# Reading an Acidic Edge: Nanobody Mutations Against Ribosomal Protein bL21

## The target and its site

The target was bL21, a bacterial protein of the large ribosomal subunit; the sequence below may be only one domain of it.

Target sequence: MYAILETGGLQFKVTKGEVLKIPKLGTEPKEEVVFEKILLAAEKDKILIGKPYIKGAKVTAEVLANGKSPKVIVFKFKRRVKYRRKRGHRQDYTEIKINEIKLPKA

The binder was a nanobody, a single antibody domain that usually grips its target through three loops, CDR1, CDR2 and CDR3. Residues are numbered sequentially along each chain as shown.

Starting nanobody: QVQLQESGGGLVQAGGSLRLSCAASGRTDSLLSMGWFRQAPGKEREFVAAINLFRGSTYDADSVKGRFAISRDNAKNTVYLQMNSLKPEDTAVYYCAAARVSRKPLPERRVNYWGQGTQVTVSS

Predicted structure:
């Protein structure tokens, strides 16, 4: 079973027990948090699709850490001309471990 | 957004019991924990107990462990604090608290919503 959750304007495919980095949440390590913006959930034979979110669906996760990502090079395309810009950039992130994916009753 | 209404406070003799209730209303679907803090005269507000609204797990402060029990009504957005074997040092204003996170213990700075408080007075 997996779900697609939205947080920080981004979408993430998640499964129970998965560890991932997401945009910083204003949370602290050892806290549990809930995500309610669930776009899609799939279990073997069935797919629930939200309009835009599945009502009653929730994903809970444990916050493991907050930090800044390593320096990255950001590429931008402007107009129809390919162009490359080098600069140091670190994004704030929250690392989470998915605890449970709870779906509404059918 | 969320309103918390406490009830059940009052005057009781040492060794007695009280049950506090806290009803949550409004946009409660984002809450992950509810619990109780207390503030005695001239002291800082302290954590008493909390319950995780998703898992049902509870956490009690050492000073009340074995005497107080937090519970939840599954059919309502209501939590209870059963207080037994009350002592004069339990005299305080008890505040219901609700948070969008769950942690053991729940830090005061992570509480998102507070009730107005209910007085509990334990006489000798």
């Amino acid at each position: 079973m997996y779900a697609i959750l939205e947080t920080g304007g981004l979408q993430f495919k998640v499964t129970k027990g998965e560890v991932l980095k997401i945009p910083k949440l204003g949370t602290e390590p050892k806290e549990e948090v809930v995500f309610e913006k669930i776009l899609l959930a799939a279990e073997k034979d069935k797919i629930l699709i939200g309009k835009p979110y599945i009502k009653g669906a929730k994903v809970t996760a444990e916050v493991l850490a907050n930090g800044k990502s390593p320096k990255v090079i950001v590429f931008k395309f402007k107009r129809r001309v390919k162009y490359r810009r080098k600069r140091g950039h670190r994004q704030d992130y929250t690392e989470i471990k998915i605890n449970e994916i709870k779906l509404p009753k059918a | 957004q969320v309103q918390l209404q406490e009830s059940g406070g009052g005057l009781v003799q040492a060794g007695g019991s009280l049950r506090l209730s806290c009803a949550a209303s409004g946009r409660t679907d984002s809450l992950l924990s509810m619990g109780w803090f207390r503030q005695a005269p001239g002291k800082e507000r302290e954590f008493v107990a909390a319950i995780n609204l998703f898992r049902g797990s509870t956490y009690d402060a050492d000073s009340v462990k074995g005497r107080f029990a937090i519970s939840r009504d599954n059919a309502k957005n209501t939590v209870y604090l059963q207080m037994n074997s009350l002592k004069p040092e339990d005299t305080a204003v008890y505040y219901c608290a609700a948070a969008r996170v769950s942690r053991k213990p729940l830090p005061e700075r992570r509480v998102n919503y507070w009730g107005q408080g209910t007085q509990v007075t334990v006489s000798s």

Every structure and every binding effect described here was computed; however plausible, none has been measured.

The site is rich in negative charge. Target residues Glu28, Glu31, Glu32, Glu36 and Glu100 are all acidic, with the basic Lys58 and Lys102, the small Thr60 and the greasy Val33 and Val34 among them. In the starting model, the binder met the glutamates largely with arginines: Arg55 in CDR2, and Arg103, Arg109 and Arg110 in CDR3. Leu32 in CDR1, Phe54 in CDR2 and Val101 in CDR3 added packing. Each design below was compared with the current lead, which at first was the starting nanobody.

## Around Glu31 and Glu32

The first design carried the mutation R110P, in CDR3. Our model suggested that R110P hinders recognition of the target, so the starting nanobody remained the current lead. Arg110 had formed a salt bridge, a pairing of opposite charges, with target Glu31, had lain against it, and had reached the backbone of target Gly26 with a hydrogen bond. The model could not place Pro110 reliably. Proline has no charge to offer a glutamate, which probably mattered.

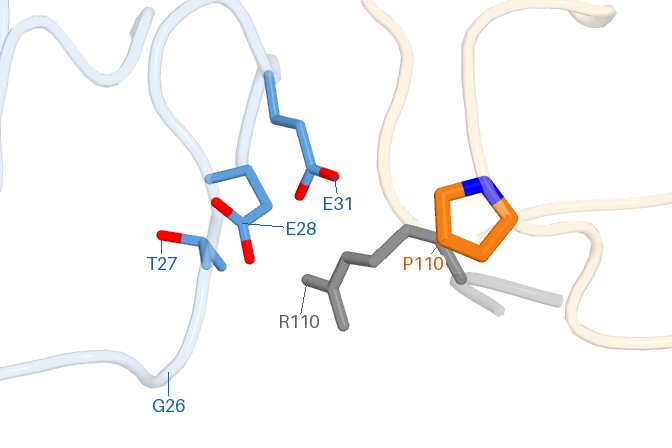
Close-up of R110P, with the old side chain gray, the new one orange, and target residues Gly26, Thr27, Glu28 and Glu31 blue. Dashes in these pictures mark polar contacts in a single prediction; the text follows the consensus of the predictions, so the two can differ.

The next design carried R55I, in CDR2. Binding to the target, given R55I, was predicted to drop, and the lead did not change. Arg55 had formed salt bridges with target Glu32 and Glu100, while the position of Ile55 could not be trusted. Isoleucine is greasy and uncharged, so it could not have replaced either pairing.

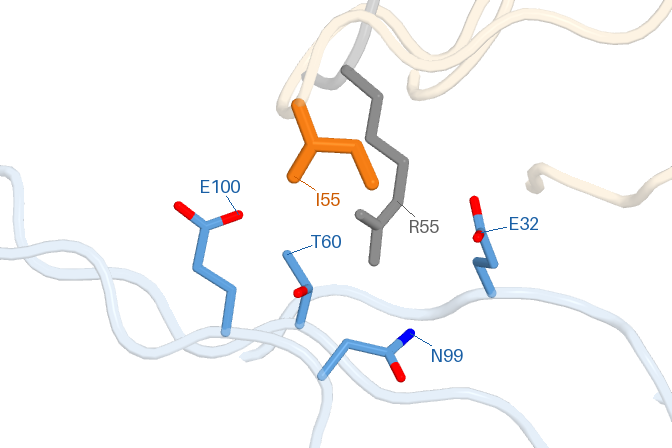
Close-up of R55I, with target residues Glu32, Thr60, Asn99 and Glu100.

The next design carried S102Y, in CDR3. After S102Y, the binder was expected to show a gain in affinity over the current lead, and it became the new lead. Ser102 had joined its backbone to that of target Glu32 by a hydrogen bond, and Tyr102 kept that same bond. The listed contacts therefore don't explain the gain.

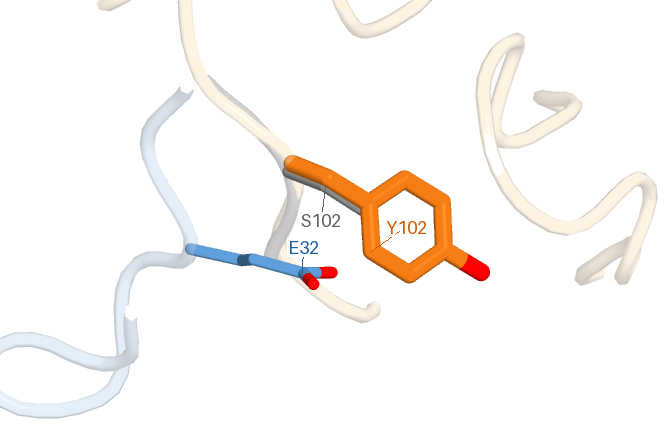
Close-up of S102Y, with target residue Glu32.

The next design joined L32Q in CDR1 with R110Y in CDR3. Seemingly, the L32Q + R110Y variant's predicted affinity was far lower than that of the current lead, which stayed in place. Leu32 had rested against target Glu32, Val33 and Val34, and Arg110 had held Glu31 and the backbone of Gly26. Neither replacement settled into a dependable position. The pair swapped a greasy side chain for a polar one and removed a positive charge; either change could have hurt, and this design cannot separate them.

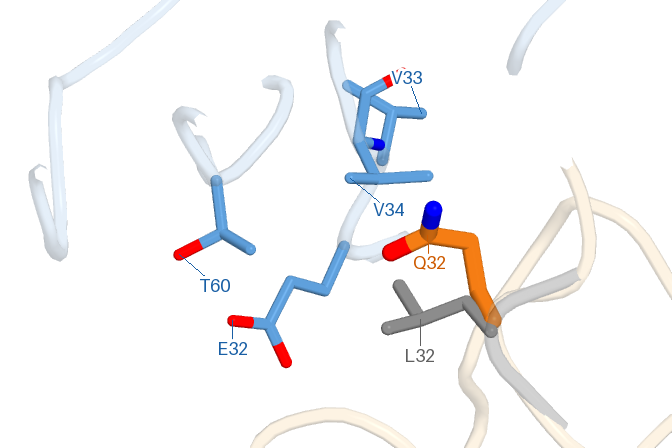
Close-up of L32Q, laid onto the earlier design's pose, with target residues Glu32, Val33, Val34 and Thr60.

The next design joined V101N with Y102F, neighbors in CDR3. The interface after V101N + Y102F was predicted to be much less stable, and the lead was kept. Val101 had nestled against target Glu31, and Tyr102 had held Glu32 backbone to backbone. The model gave no firm placement for either new residue. Asparagine is more polar than valine, while phenylalanine lacks tyrosine's hydroxyl, but the blame cannot be divided between them.

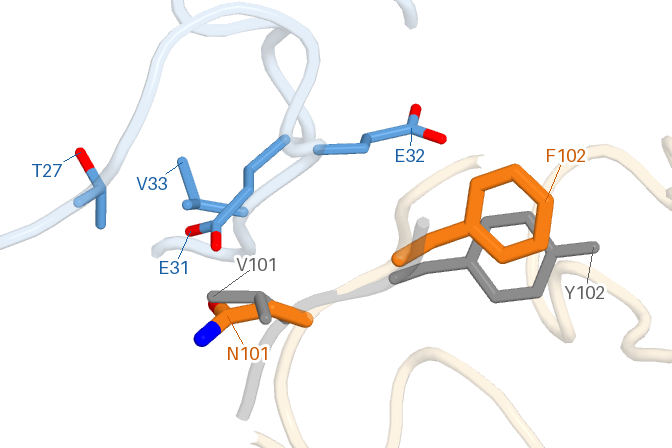
Close-up of V101N + Y102F, with target residues Thr27, Glu31, Glu32 and Val33.

## The CDR2 face

The next design carried F54W. Our model suggested that F54W hinders recognition of the target, and the lead stood. Phe54 had packed against target Thr60, Glu100 and Lys102. Trp54 had no trustworthy position, so its contacts cannot be compared. Tryptophan is bulkier than phenylalanine, and crowding is one possible reason.

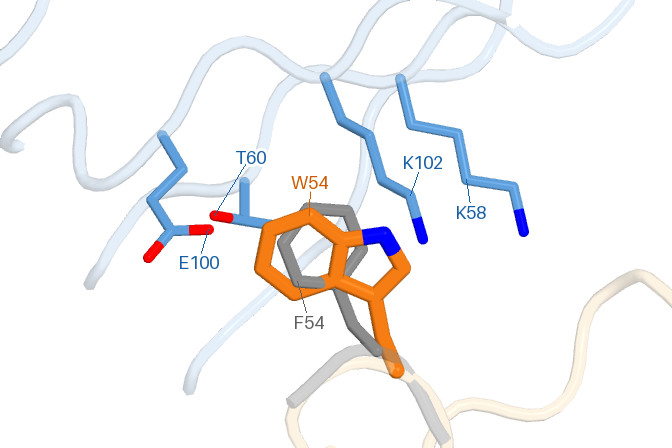
Close-up of F54W, with target residues Lys58, Thr60, Glu100 and Lys102.

The next design carried N52R. Binding to the target, given N52R, was predicted to stay level, so the mutation was not carried forward. Asn52 had made a hydrogen bond to target Glu32. Arg52 lay against Glu32 instead and formed salt bridges with both Glu32 and Glu100. Meanwhile the binder's Arg55 lost its own salt bridge with Glu32 and came to rest on Glu100. One arginine seems to have gained largely what its neighbor gave up.

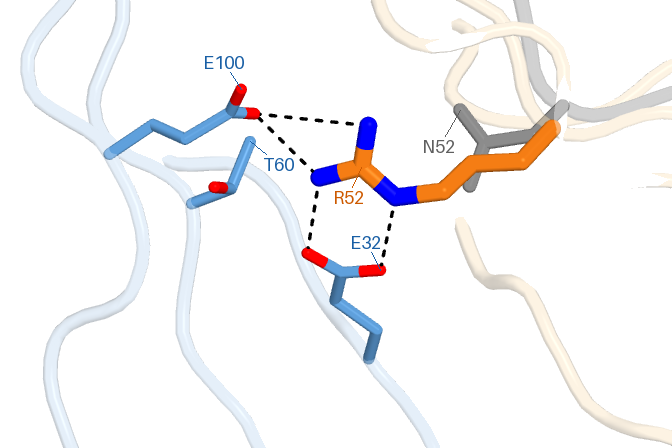
Close-up of N52R, with target residues Glu32, Thr60 and Glu100.

The next design carried F54L. After F54L, the binder was expected to show a loss in affinity relative to the current lead, which was retained. Leu54 still touched target Thr60 and Lys102 but no longer Glu100, while the binder's Arg55 gained packing against Glu32. These shifts are small and point in different directions, so they give no clear reason for the loss.

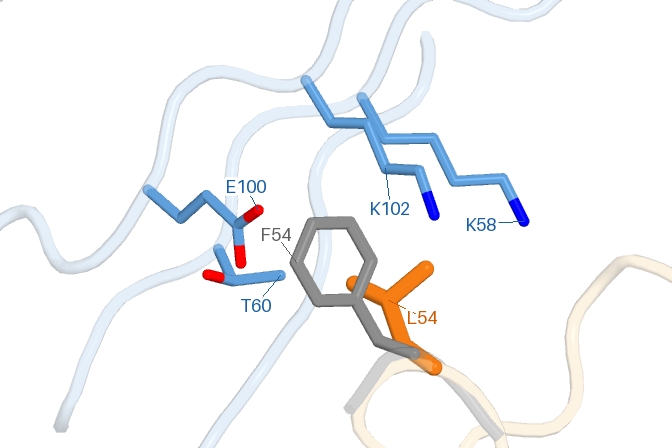
Close-up of F54L, with target residues Lys58, Thr60, Glu100 and Lys102.

## The CDR3 arm, from Glu28 to Glu31

The next design carried R109Y. Seemingly, the R109Y variant's predicted affinity was the same as that of the current lead, and the mutation was not kept. Arg109 had paired its charge with target Glu28. Tyr109 met the same glutamate with a hydrogen bond and packing, and the binder's Arg103 picked up a salt bridge with Glu31. The new contacts may have made up for the lost charge.

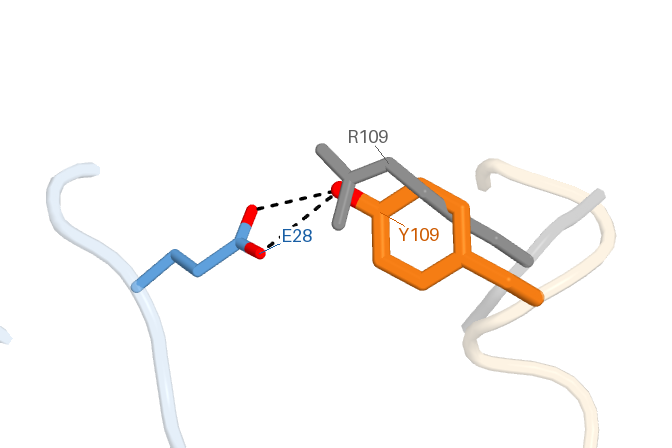
Close-up of R109Y, with target residue Glu28.

The next design carried R103L. The interface after R103L was predicted to be much less stable, and the lead remained. Arg103 had formed a salt bridge with target Glu28 and had packed along Glu31. No reliable placement emerged for Leu103. Leucine can offer greasy contact but no charge, a likely handicap between two glutamates.

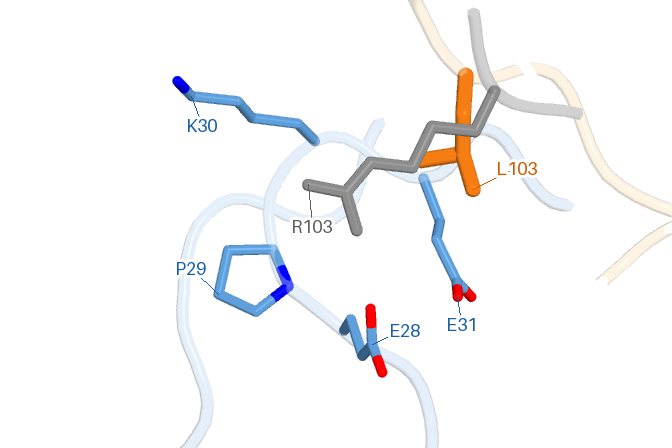
Close-up of R103L, with target residues Glu28, Pro29, Lys30 and Glu31.

The next design carried R103E, at the same position. Our model suggested that R103E strongly hinders recognition of the target, and the lead was unchanged. The arginine's contacts with target Glu28 and Glu31 were again the ones at stake, and Glu103 could not be positioned with confidence. Here the charge was reversed, so repulsion from the target's glutamates is a reasonable inference.

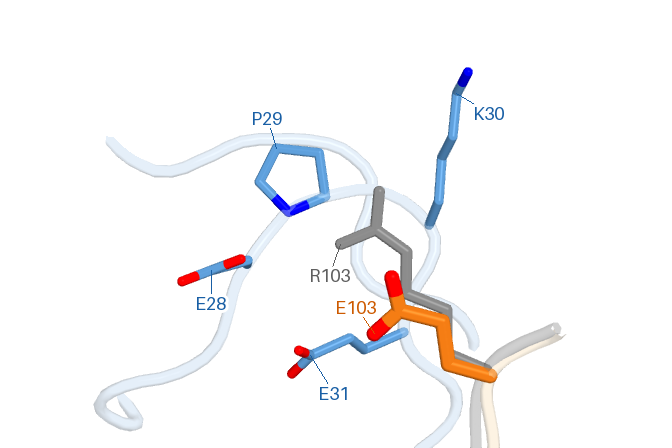
Close-up of R103E, laid onto the earlier design's pose, with target residues Glu28, Pro29, Lys30 and Glu31.

The next design carried V101H. Binding to the target, given V101H, was predicted to drop, and the lead held. Val101 had rested against target Glu31, whereas the model left the position of His101 uncertain. Histidine is more polar than valine and may suit this packing spot less well.

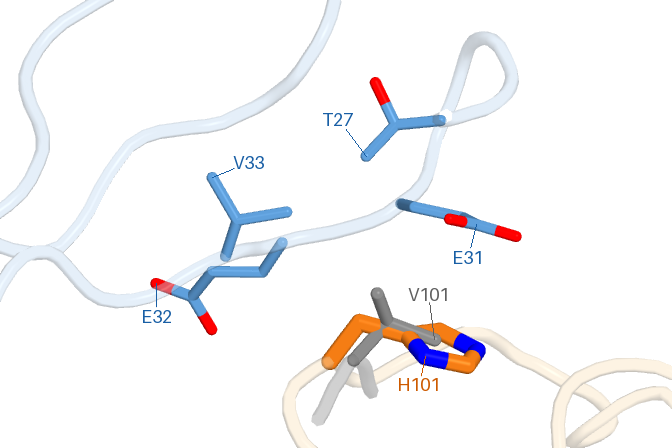
Close-up of V101H, with target residues Thr27, Glu31, Glu32 and Val33.

The next design carried V101I. After V101I, the binder was expected to show a gain in affinity over the current lead, and it became the new lead. Ile101 lay against target Glu31 just as Val101 had. Isoleucine is slightly larger and equally greasy, so a little more packing surface may account for the gain.

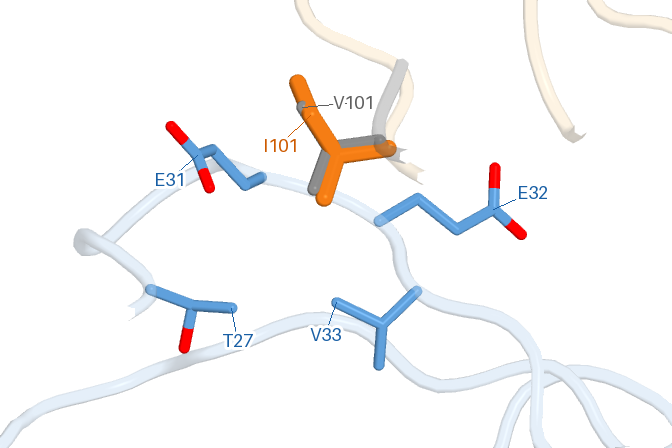
Close-up of V101I, with target residues Thr27, Glu31, Glu32 and Val33.

## The CDR1 edge beside Glu36

The next design joined S30R with S33T, both in CDR1. Seemingly, the S30R + S33T variant's predicted affinity was higher than that of the current lead, and it took over as the lead. Ser30 had only grazed target Val34 and Glu36; Arg30 packed against Glu36 and formed a salt bridge with it. The binder's Asp29 also came near Glu36, an unfavorable meeting of two negative charges. Residue 33 had no lasting contact with the target before or after. The new charge pairing is a plausible reason for the gain, but the two mutations were never tested apart.

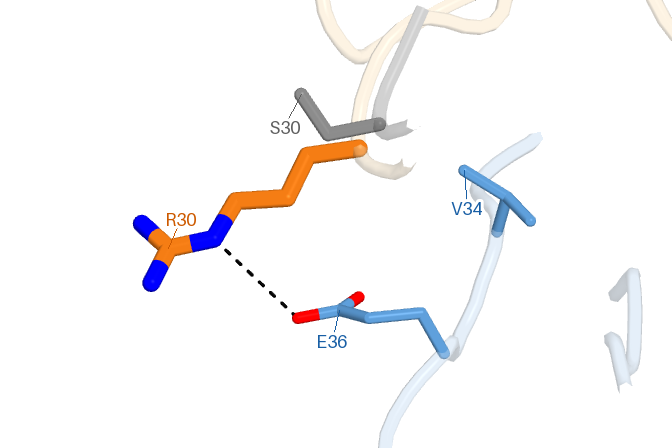
Close-up of S30R, with target residues Val34 and Glu36.

## CDR3 and CDR2 revisited

The next design joined R100K with R110T, both in CDR3. The interface after R100K + R110T was predicted to be much less stable, so the lead stayed. Arg100 had made only passing contact with target Glu32, Val33 and Val34, while Arg110 had held Glu31 by a salt bridge and the backbone of Gly26 by a hydrogen bond. Neither new side chain had a clear position. Lysine keeps the positive charge and threonine does not, which makes R110T the likelier problem, though the pair doesn't prove it.

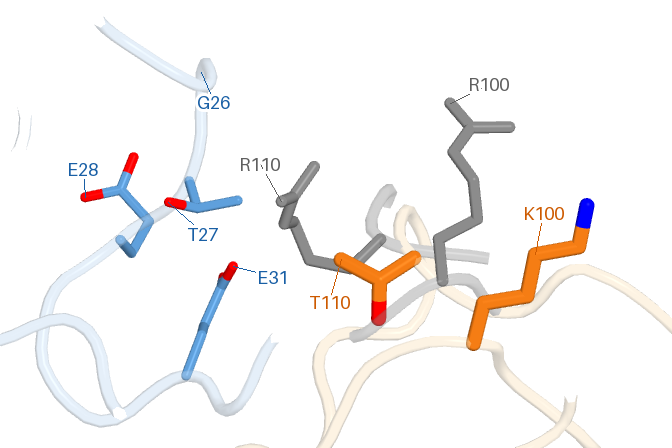
Close-up of R100K + R110T, with target residues Gly26, Thr27, Glu28 and Glu31.

The next design carried F54V. Our model suggested that F54V enhances recognition of the target, and it became the new lead. Phe54 had touched target Thr60, Glu100 and Lys102. Val54 kept the contacts with Thr60 and Lys102, lost the one with Glu100, and added a hydrogen bond from its own backbone to Lys102. That extra bond, absent with Leu54, may have helped.

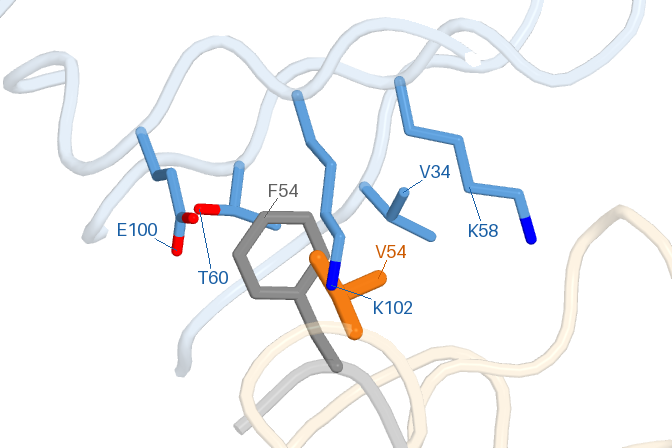
Close-up of F54V, with target residues Val34, Lys58, Thr60, Glu100 and Lys102.

The next design carried R55M. Binding to the target, given R55M, was predicted to drop sharply, and the lead was kept. Arg55 had formed a salt bridge with target Glu32, and Met55 found no dependable place. Methionine is long and flexible but uncharged, so length alone probably cannot stand in for the arginine.

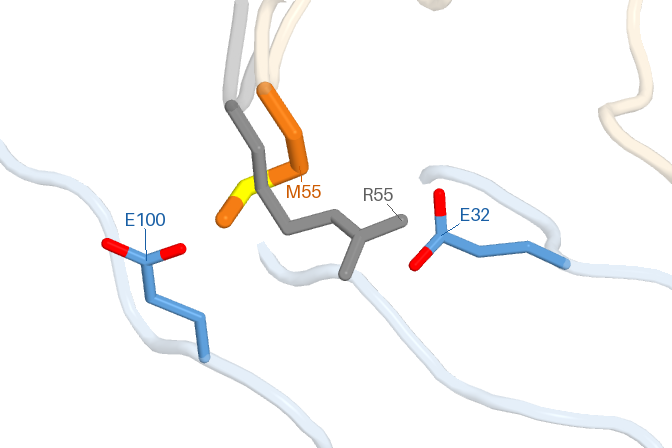
Close-up of R55M, with target residues Glu32 and Glu100.

The next design joined I101V with R110M, both in CDR3. After I101V + R110M, the binder was expected to show a large loss in affinity relative to the current lead, which was not replaced. Ile101 had packed against target Glu31, and Arg110 had both packed against it and paired with its charge. The model was unsure where either new side chain would sit. The mutations trimmed a greasy side chain and removed a charge, and their shares of the loss are unknown.

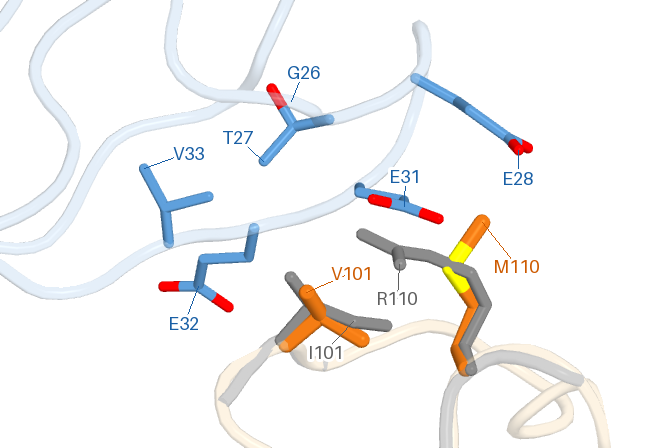
Close-up of I101V + R110M, laid onto the earlier design's pose, with target residues Gly26, Thr27, Glu28, Glu31, Glu32 and Val33.

The next design carried R109P. Seemingly, the R109P variant's predicted affinity was the same as that of the current lead, and the mutation was not adopted. Arg109 had formed a salt bridge with target Glu28; Pro109 made no lasting contact with the target. The binder's Val54 gained packing against Lys58. The salt bridge at 109 thus appears to contribute little on balance.

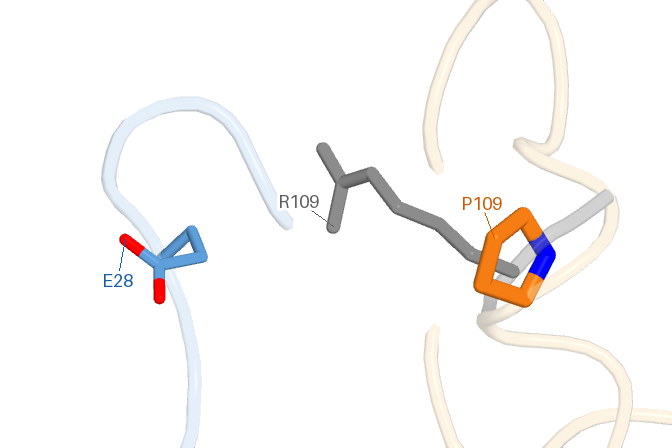
Close-up of R109P, with target residue Glu28.

The best design overall was therefore the lead set by F54V. It carries S30R, S33T, F54V, V101I and S102Y, and its affinity was predicted to be far higher than that of the starting nanobody.

Final nanobody: QVQLQESGGGLVQAGGSLRLSCAASGRTDRLLTMGWFRQAPGKEREFVAAINLVRGSTYDADSVKGRFAISRDNAKNTVYLQMNSLKPEDTAVYYCAAARIYRKPLPERRVNYWGQGTQVTVSS

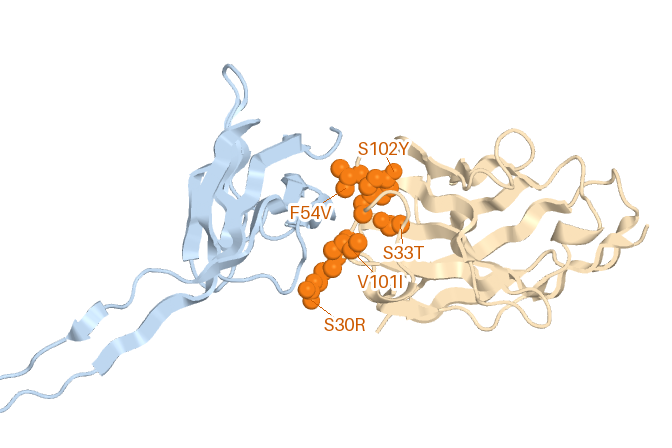
The whole final complex, with the target pale blue, the binder pale orange, and the side chains that differ from the start as orange spheres.

## What this site wants from a binder

The predictions favor positive charge facing the glutamates. Arginine at binder position 55 met target Glu32, and isoleucine and methionine both fared worse there. Arginine at 103 lay by Glu31, and neither leucine nor glutamate could replace it. Arginine at 110 paired with Glu31; proline alone was predicted to weaken binding, and tyrosine, threonine and methionine failed in company with other mutations. Arginine at 30, beside Glu36, looks useful, though it arrived together with S33T.

Not every polar contact carried equal weight. Position 109 tolerated arginine, tyrosine or proline, and position 52 accepted asparagine or arginine, all at about the same predicted affinity.

Position 101, against Glu31, favors a greasy, branched side chain: isoleucine was preferred to valine, and histidine did worse. Position 54, near Thr60 and Lys102, favored valine in the latest lead. Tryptophan and leucine had both trailed phenylalanine in an earlier one, so size alone is not a safe guide. Tyrosine at 102 was preferred to serine for reasons the contacts don't show. Leucine at 32 is worth keeping, although its only replacement was tested alongside R110Y.

What the predictions advise against is removing or reversing the positive charge at 55, 103 or 110, and putting a polar side chain at 101. Whether any of these designs truly binds bL21 remains unknown.